The target is a type I restriction modification DNA specificity domain-containing protein from Gammaproteobacteria.

Target sequence: MVPEEWEVVSIGDVAEVKGGKRLPKGYQLTDENTGFPYIRVTDMFDGGVDTASIKFVPRDIAGHIKKYKIGSDDIFITVAGTLGIVGEVPPSLDGANLTENADKLTNIKINKKFLIEVLRSPIVQSIIDAEKTANAQPKLALTRIKGFRIPKPR

Starting minibinder sequence: DDDDDDDDDDDDDRRRRRRLLELLAELSQEIIDLLVRGDPKELKSAVDKALEKFEKRISSNPSDREEFRIYRDRIRSVVKLFLEMREQQ

Folding the sequences together gives this model.
Amino acid sequence: MVPEEWEVVSIGDVAEVKGGKRLPKGYQLTDENTGFPYIRVTDMFDGGVDTASIKFVPRDIAGHIKKYKIGSDDIFITVAGTLGIVGEVPPSLDGANLTENADKLTNIKINKKFLIEVLRSPIVQSIIDAEKTANAQPKLALTRIKGFRIPKPR
Amino acid sequence: DDDDDDDDDDDDDRRRRRRLLELLAELSQEIIDLLVRGDPKELKSAVDKALEKFEKRISSNPSDREEFRIYRDRIRSVVKLFLEMREQQ
């Protein structure tokens, strides 16, 4: 028998998973640079964020959602609308607010490049793809993402 | 419960798609087992054997064959990263 070099862990064992936040009712994003960029699912693509049309949180409500930010060291994953887009935030958007339709993986305890590739791989995407075909408006709960089984080096 | 006898093409595509996704999920589980329990010196060969085994089960539909090819390439990328991380230990 070959000794085990790796183990199966859950995403929740190696990262914190936290959601983004929508704007308070009655407010809209603005094209004016308020200093509070907001990343929407429509800005996300496989691997990254398209910065060309980034919108901003109105200054008078930025404090209401100030806790729901994503950094350049984090990974995002879309969890409503379009499921399963995985990527990173460029340095220019470090500290941007994150849409409620994505989660961030933060305080990552393993190699980030490895984790991104695992999340983009069939190991995770096959589970997400099954969710897409089973429901008309699929969503991924935080607990579902935390529970994804992945291989990890010891 | 209003079934329509004339939507067979859509139903056939849904069933074929579902079977493909189930096969890929089954293969993904086998790859996890290989990554965790396999001999690192033999990992690439073991993964290739698993991929070949499952390729024989994929339908002849060109879309399914292409999706399997993309899956295979992504799995090989993951295996490469695993081996690189072991070299850094």

All structures and binding effects described here were computed, and would need experiments to confirm them.

The first round applied V78F, and the binder's contact with the target was predicted to strengthen greatly. Val78, on the binder's third helix, had only grazed the target's Glu117 and Ser121. Phe78 reached farther and packed against target residues Val118, Ser121 and Ile123, while the binder's Ile32 gained a contact with the target's Arg149. The aromatic ring probably filled a largely nonpolar space that valine was too short to occupy. This design became the running best.

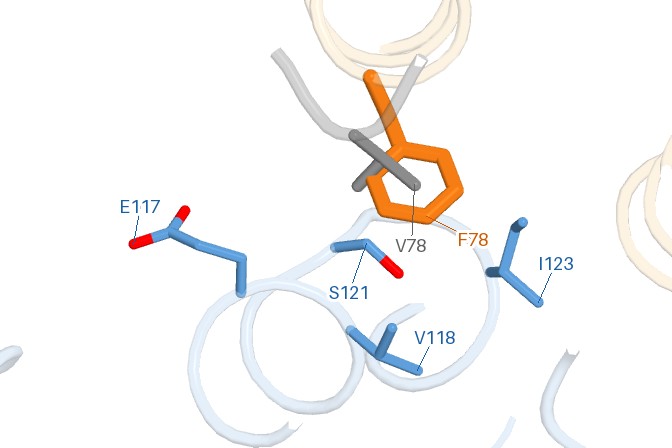
V78F beside target residues Glu117, Val118, Ser121 and Ile123, with the old side chain in gray, the new one in orange and the target's residues in blue. Only one of the repeated predictions is pictured each time, with dashes for its possible hydrogen bonds; the discussion ignores those that don't recur across predictions.

Next came R86V, which was computed to be strongly unfavorable. Near the end of the binder's third helix, both arginine and valine packed on the target's Trp6. Farther away, the binder's Ile32 lost its contact with the target's Arg149, and the binder's Glu67 no longer sat near the like-charged target residue Asp129. These shifts did not readily explain so large a drop. The mutation was discarded.

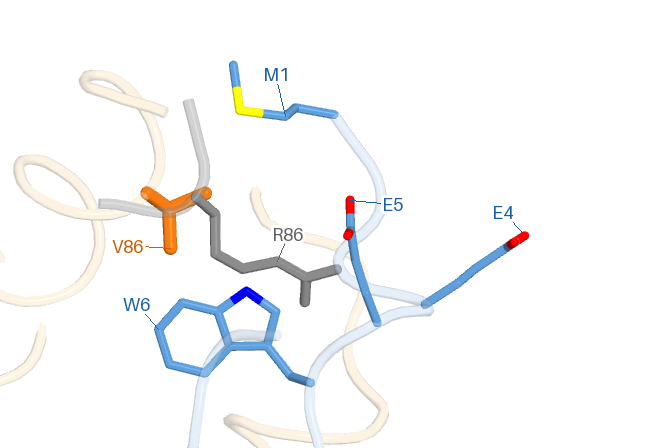
R86V with target residues Glu4, Glu5 and Trp6.

In round three, M85V left the modelled hold on the target looser than that of the running best. The binder's Met85 had rested on the target's Phe114, and valine touched both Phe114 and Trp6. One helical turn away, however, the binder's Leu81 lost its packing on the target's Glu117. A new contact at the mutated position may thus have come at a neighbor's expense. Met85 stayed.

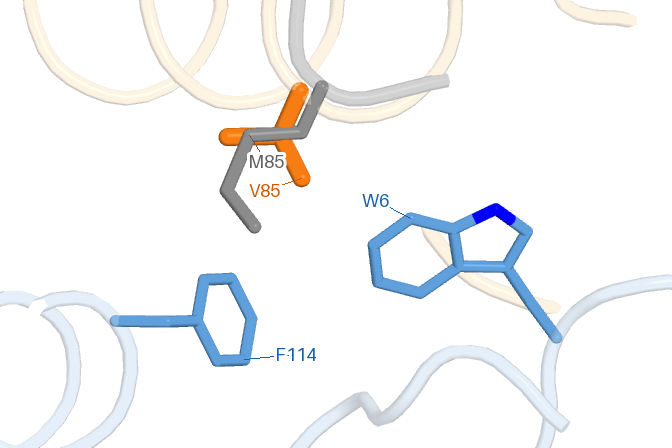
M85V with target residues Trp6 and Phe114.

With I32S in round four, binding was expected to weaken sharply. Ile32, on the binder's first helix, had packed against the target's Val8, Ile123, Arg149, Ile150 and Pro151. Serine merely brushed Ile123, Arg149 and Pro151, and the binder's Arg74 lost its hydrogen bond to the backbone of the target's Arg120. A small polar side chain probably left this mostly hydrophobic patch poorly covered, and the mutation was dropped.

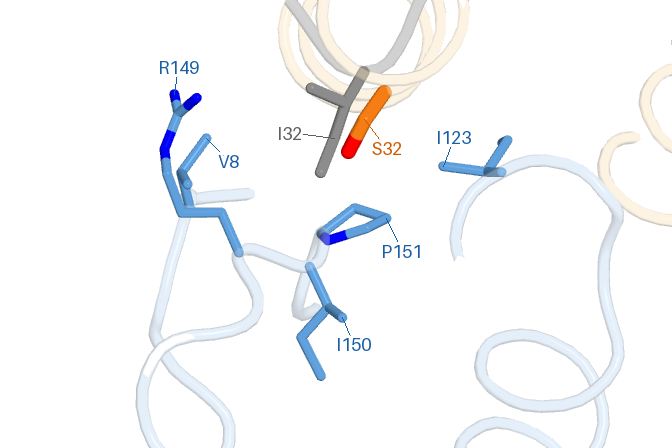
I32S with target residues Val8, Ile123, Arg149, Ile150 and Pro151.

Round five tested L81Y, a highly favorable mutation by prediction. On the binder's third helix, Leu81 had packed on the target's Glu117, whereas tyrosine reached Phe114 as well. The binder's Glu67 also ceased to lie near the target's Asp129. Tyrosine offers a broad ring with a polar tip, which plausibly suited a surface where an aromatic residue adjoins a charged one. L81Y joined V78F in the running best.

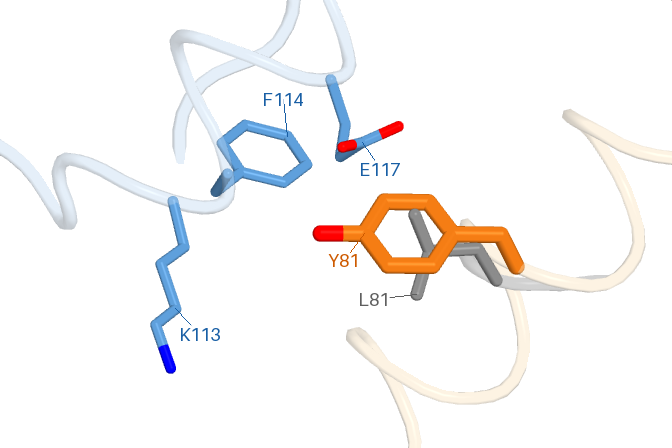
L81Y with target residues Lys113, Phe114 and Glu117.

Round six tried R86V on this updated design, and the predicted grip was much looser. Either side chain packed on the target's Trp6, and nothing else was gained or lost, so the contacts offered no explanation. The binder kept Arg86.

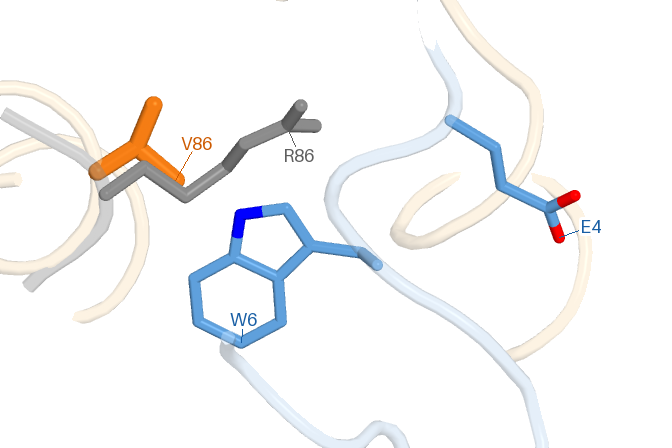
R86V with target residues Glu4 and Trp6.

When I32L and M85V were applied together in round seven, modelled binding strengthened. The binder's Leu32 covered the same target residues as isoleucine had, and Val85 added the target's Trp6 to the existing contact with Phe114. The binder's Ala25 and Ser28 lost packing on the target's Ile127 and Ile123, respectively. Leucine may have fitted its patch better, but neither mutation could be given the credit: I32L was not tested alone, and M85V had been tested alone only before Tyr81 was present. Both were carried into the running best.

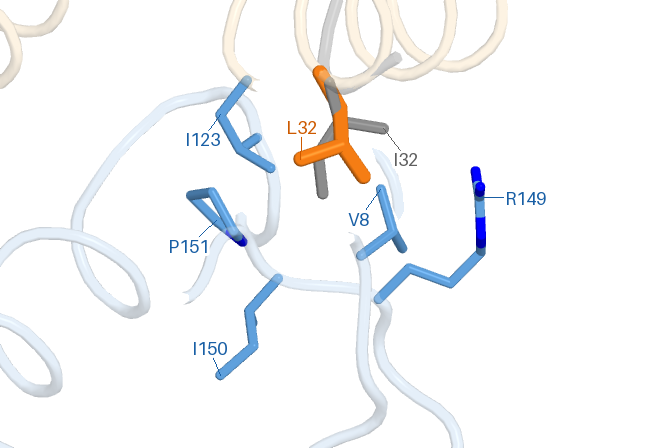
I32L with target residues Val8, Ile123, Arg149, Ile150 and Pro151.

Round eight paired R74K with R86V, and the computed effect was unfavorable. Arg74, on the binder's third helix, had packed on the target's Pro122 and hydrogen-bonded to the backbone of Arg120. Lysine kept the packing and the positive charge but lost the bond, while Val86 still lay against the target's Trp6. The missing bond might have contributed, though this pairing could not separate the two mutations. Neither was kept.

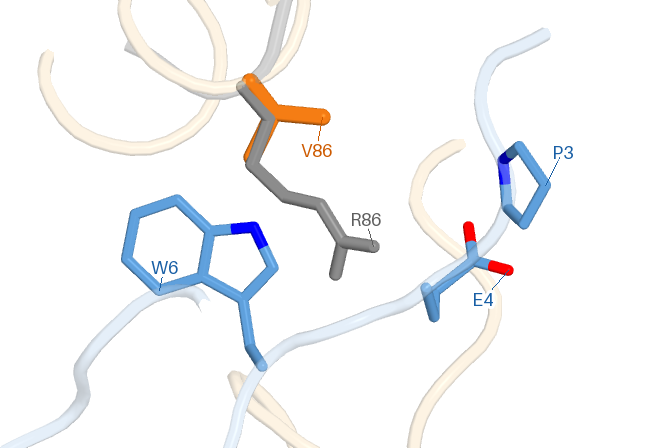
R86V with target residues Pro3, Glu4 and Trp6.

In round nine, F78L and Y81L left the predicted hold far looser than the running best's. The binder's Phe78 had touched the target's Glu117, Val118, Ser121 and Ile123, but leucine reached only Val118. Leu81 retained the tyrosine's partners, Phe114 and Glu117. Among other shifts, the binder's Asp33 lost a salt bridge with the target's Arg149, and its Val85 slipped off Phe114. The share of each mutation was unknown, but the result agreed with the earlier signs that these sites favored large rings. Both aromatic residues stayed.

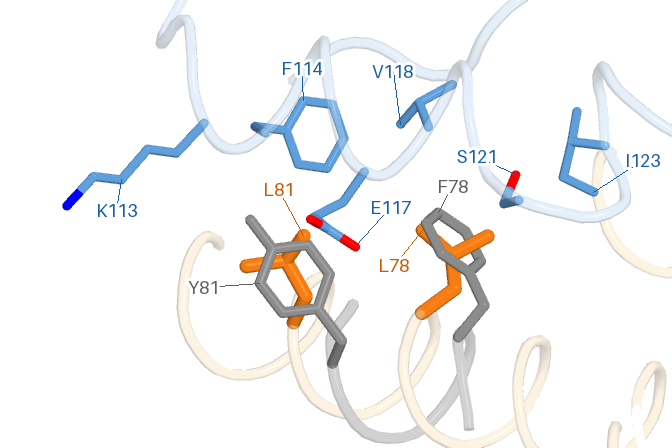
F78L and Y81L with target residues Phe114, Glu117, Val118, Ser121 and Ile123.

With A50E and R74K in round ten, binding was expected to persist about unchanged. Position 50, on the binder's second helix, made no stable contact with the target as either alanine or glutamate. Lys74 again packed on the target's Pro122 without bonding to the backbone of Arg120. Unless Glu50 compensated indirectly, that hydrogen bond was worth little, a reason for caution in blaming it for round eight. The running best was unchanged.

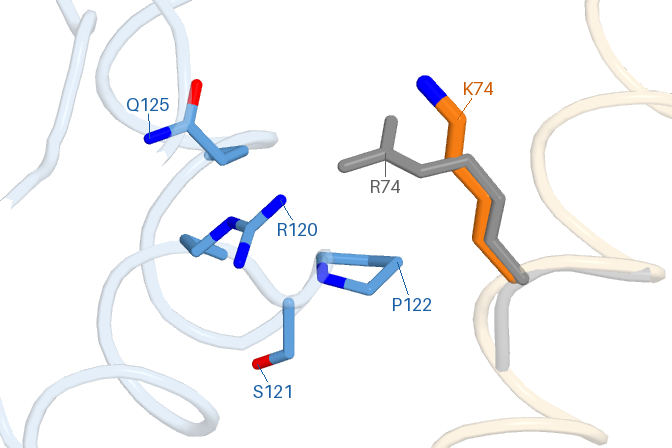
R74K with target residues Arg120, Ser121, Pro122 and Gln125.

Round eleven introduced I75M, with no appreciable predicted effect. On the binder's third helix, Ile75 had packed on the target's Pro122, and the longer methionine reached Ile123 too. Meanwhile the binder's Ile31 lost its own contact with Ile123, and its Ala25 regained the target's Ile127. One hydrophobic contact seemed largely to have replaced another, and the mutation was not adopted.

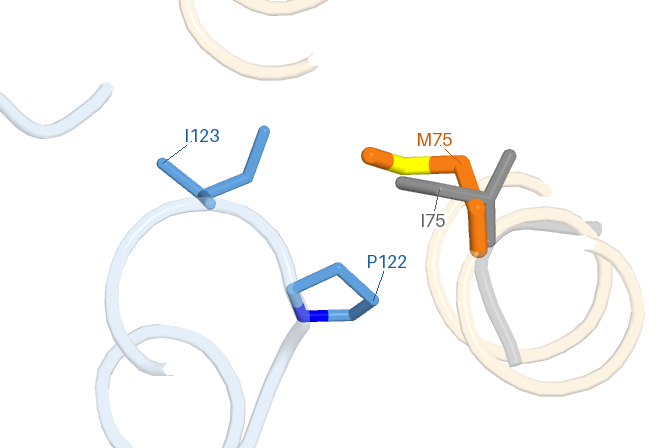
I75M with target residues Pro122 and Ile123.

Combining D1N and I75M in round twelve left the modelled hold much as it was. The binder's first residue, in a loop, had no lasting target contact with or without its negative charge. Met75 again touched the target's Pro122 and Ile123 while the binder's Ile31 lost Ile123, consistent with the same even trade. Neither mutation was retained.

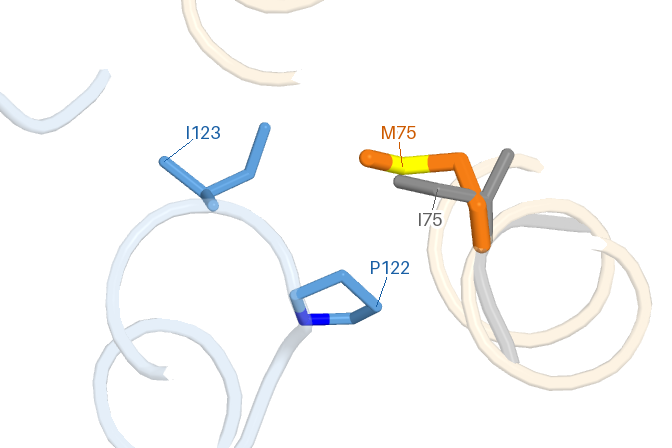
I75M beside the target's Pro122 and Ile123.

When R86V was applied alone in round thirteen, predicted binding stayed about the same. Valine packed on the target's Trp6, as arginine did. The penalties of rounds two and six did not recur on a binder carrying Leu32 and Val85, so the effect may have depended on the surrounding residues, although the contacts did not show how. Arg86 remained.

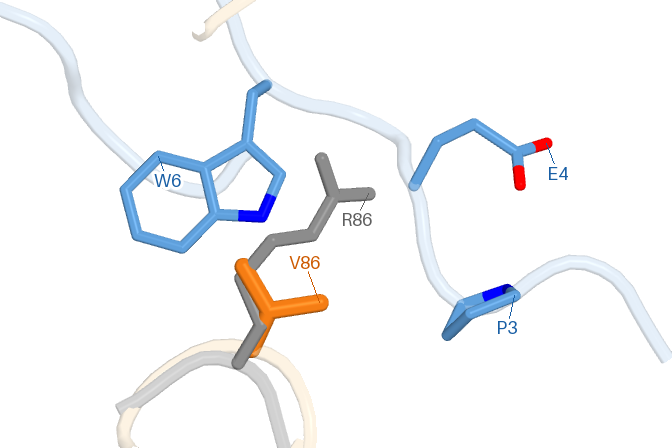
R86V beside the target's Pro3, Glu4 and Trp6.

Round fourteen combined L32S and R74I, which were computed to be very unfavorable. The variant could not be placed reliably on the target, so its contacts were unknown. In the running best, Leu32 had covered the target's patch around Val8, Ile123 and Pro151, and Arg74 had touched Pro122 and the backbone of Arg120. Serine at position 32 was a likely contributor, given round four, but R74I was not tested separately. Both were rejected.

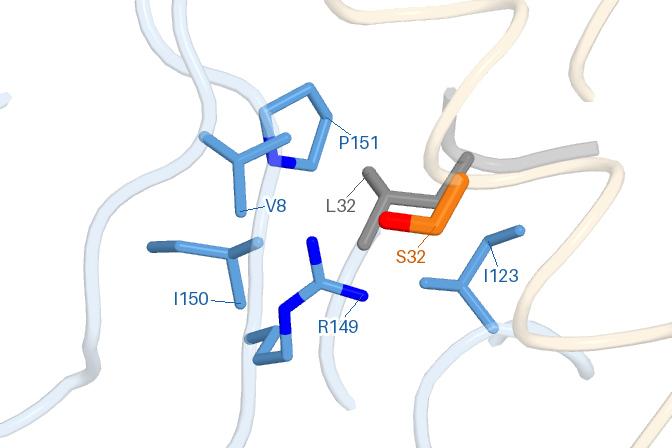
L32S, with the variant laid onto the earlier design's pose, beside target residues Val8, Ile123, Arg149, Ile150 and Pro151.

In round fifteen, R86D left the expected grip essentially as it was. The binder's Asp86 packed on the target's Trp6 and added a hydrogen bond to it, while the binder's Ile31 lost contact with the target's Ile123. Since even a charge reversal was tolerated, this design apparently did not rely on a positive charge here. The mutation was not carried forward.

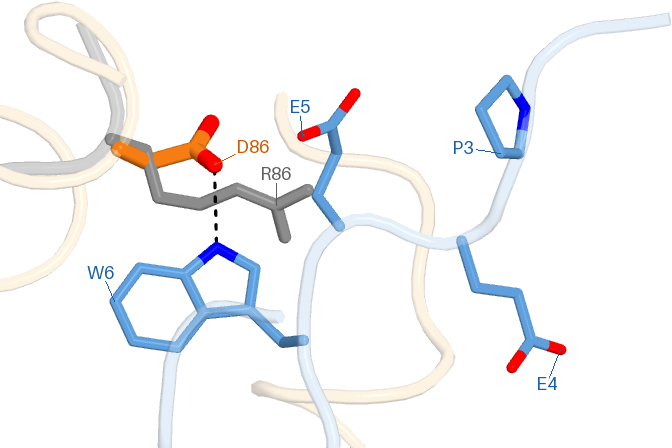
R86D with target residues Pro3, Glu4, Glu5 and Trp6.

The best design overall was the one from round seven, carrying I32L, V78F, L81Y and M85V. It was predicted to bind far better than the starting design, with a confidently modelled interface.

Final sequence: DDDDDDDDDDDDDRRRRRRLLELLAELSQEILDLLVRGDPKELKSAVDKALEKFEKRISSNPSDREEFRIYRDRIRSFVKYFLEVREQQ

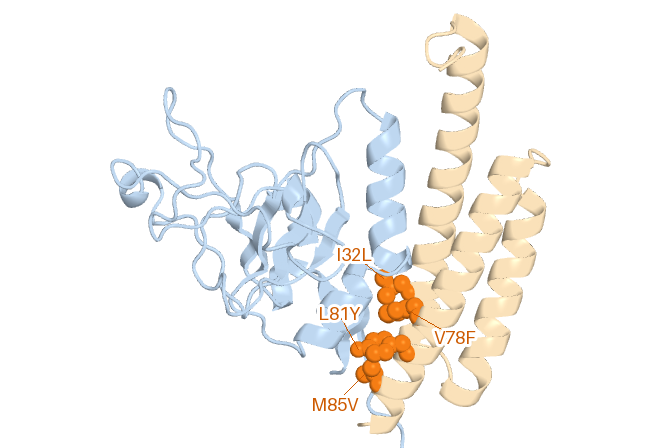
The whole final complex, with the target in pale blue, the binder in pale orange and the side chains that differ from the start as orange spheres.

For this target, the predictions favored close hydrophobic packing from the binder's first and third helices, above all at positions 32, 78 and 81. Position 32 called for a bulky aliphatic side chain, leucine or isoleucine, against the target's Val8, Ile123, Arg149, Ile150 and Pro151. Position 78 favored phenylalanine against the target's Val118, Ser121 and Ile123, and position 81 favored tyrosine across its Phe114 and Glu117.

Other binder positions were more forgiving or depended on context. Position 75 accepted isoleucine or methionine against the target's Pro122, and lysine could apparently stand in for Arg74. Valine at 85, beside the target's Trp6 and Phe114, was favored only in the design that also had Leu32 and Tyr81. Arginine was the safest choice at 86, since no replacement improved on it and valine was costly in earlier designs. The predictions argued against serine at 32, against shrinking the rings at 78 and 81, and against assuming that an added contact or hydrogen bond would tighten binding.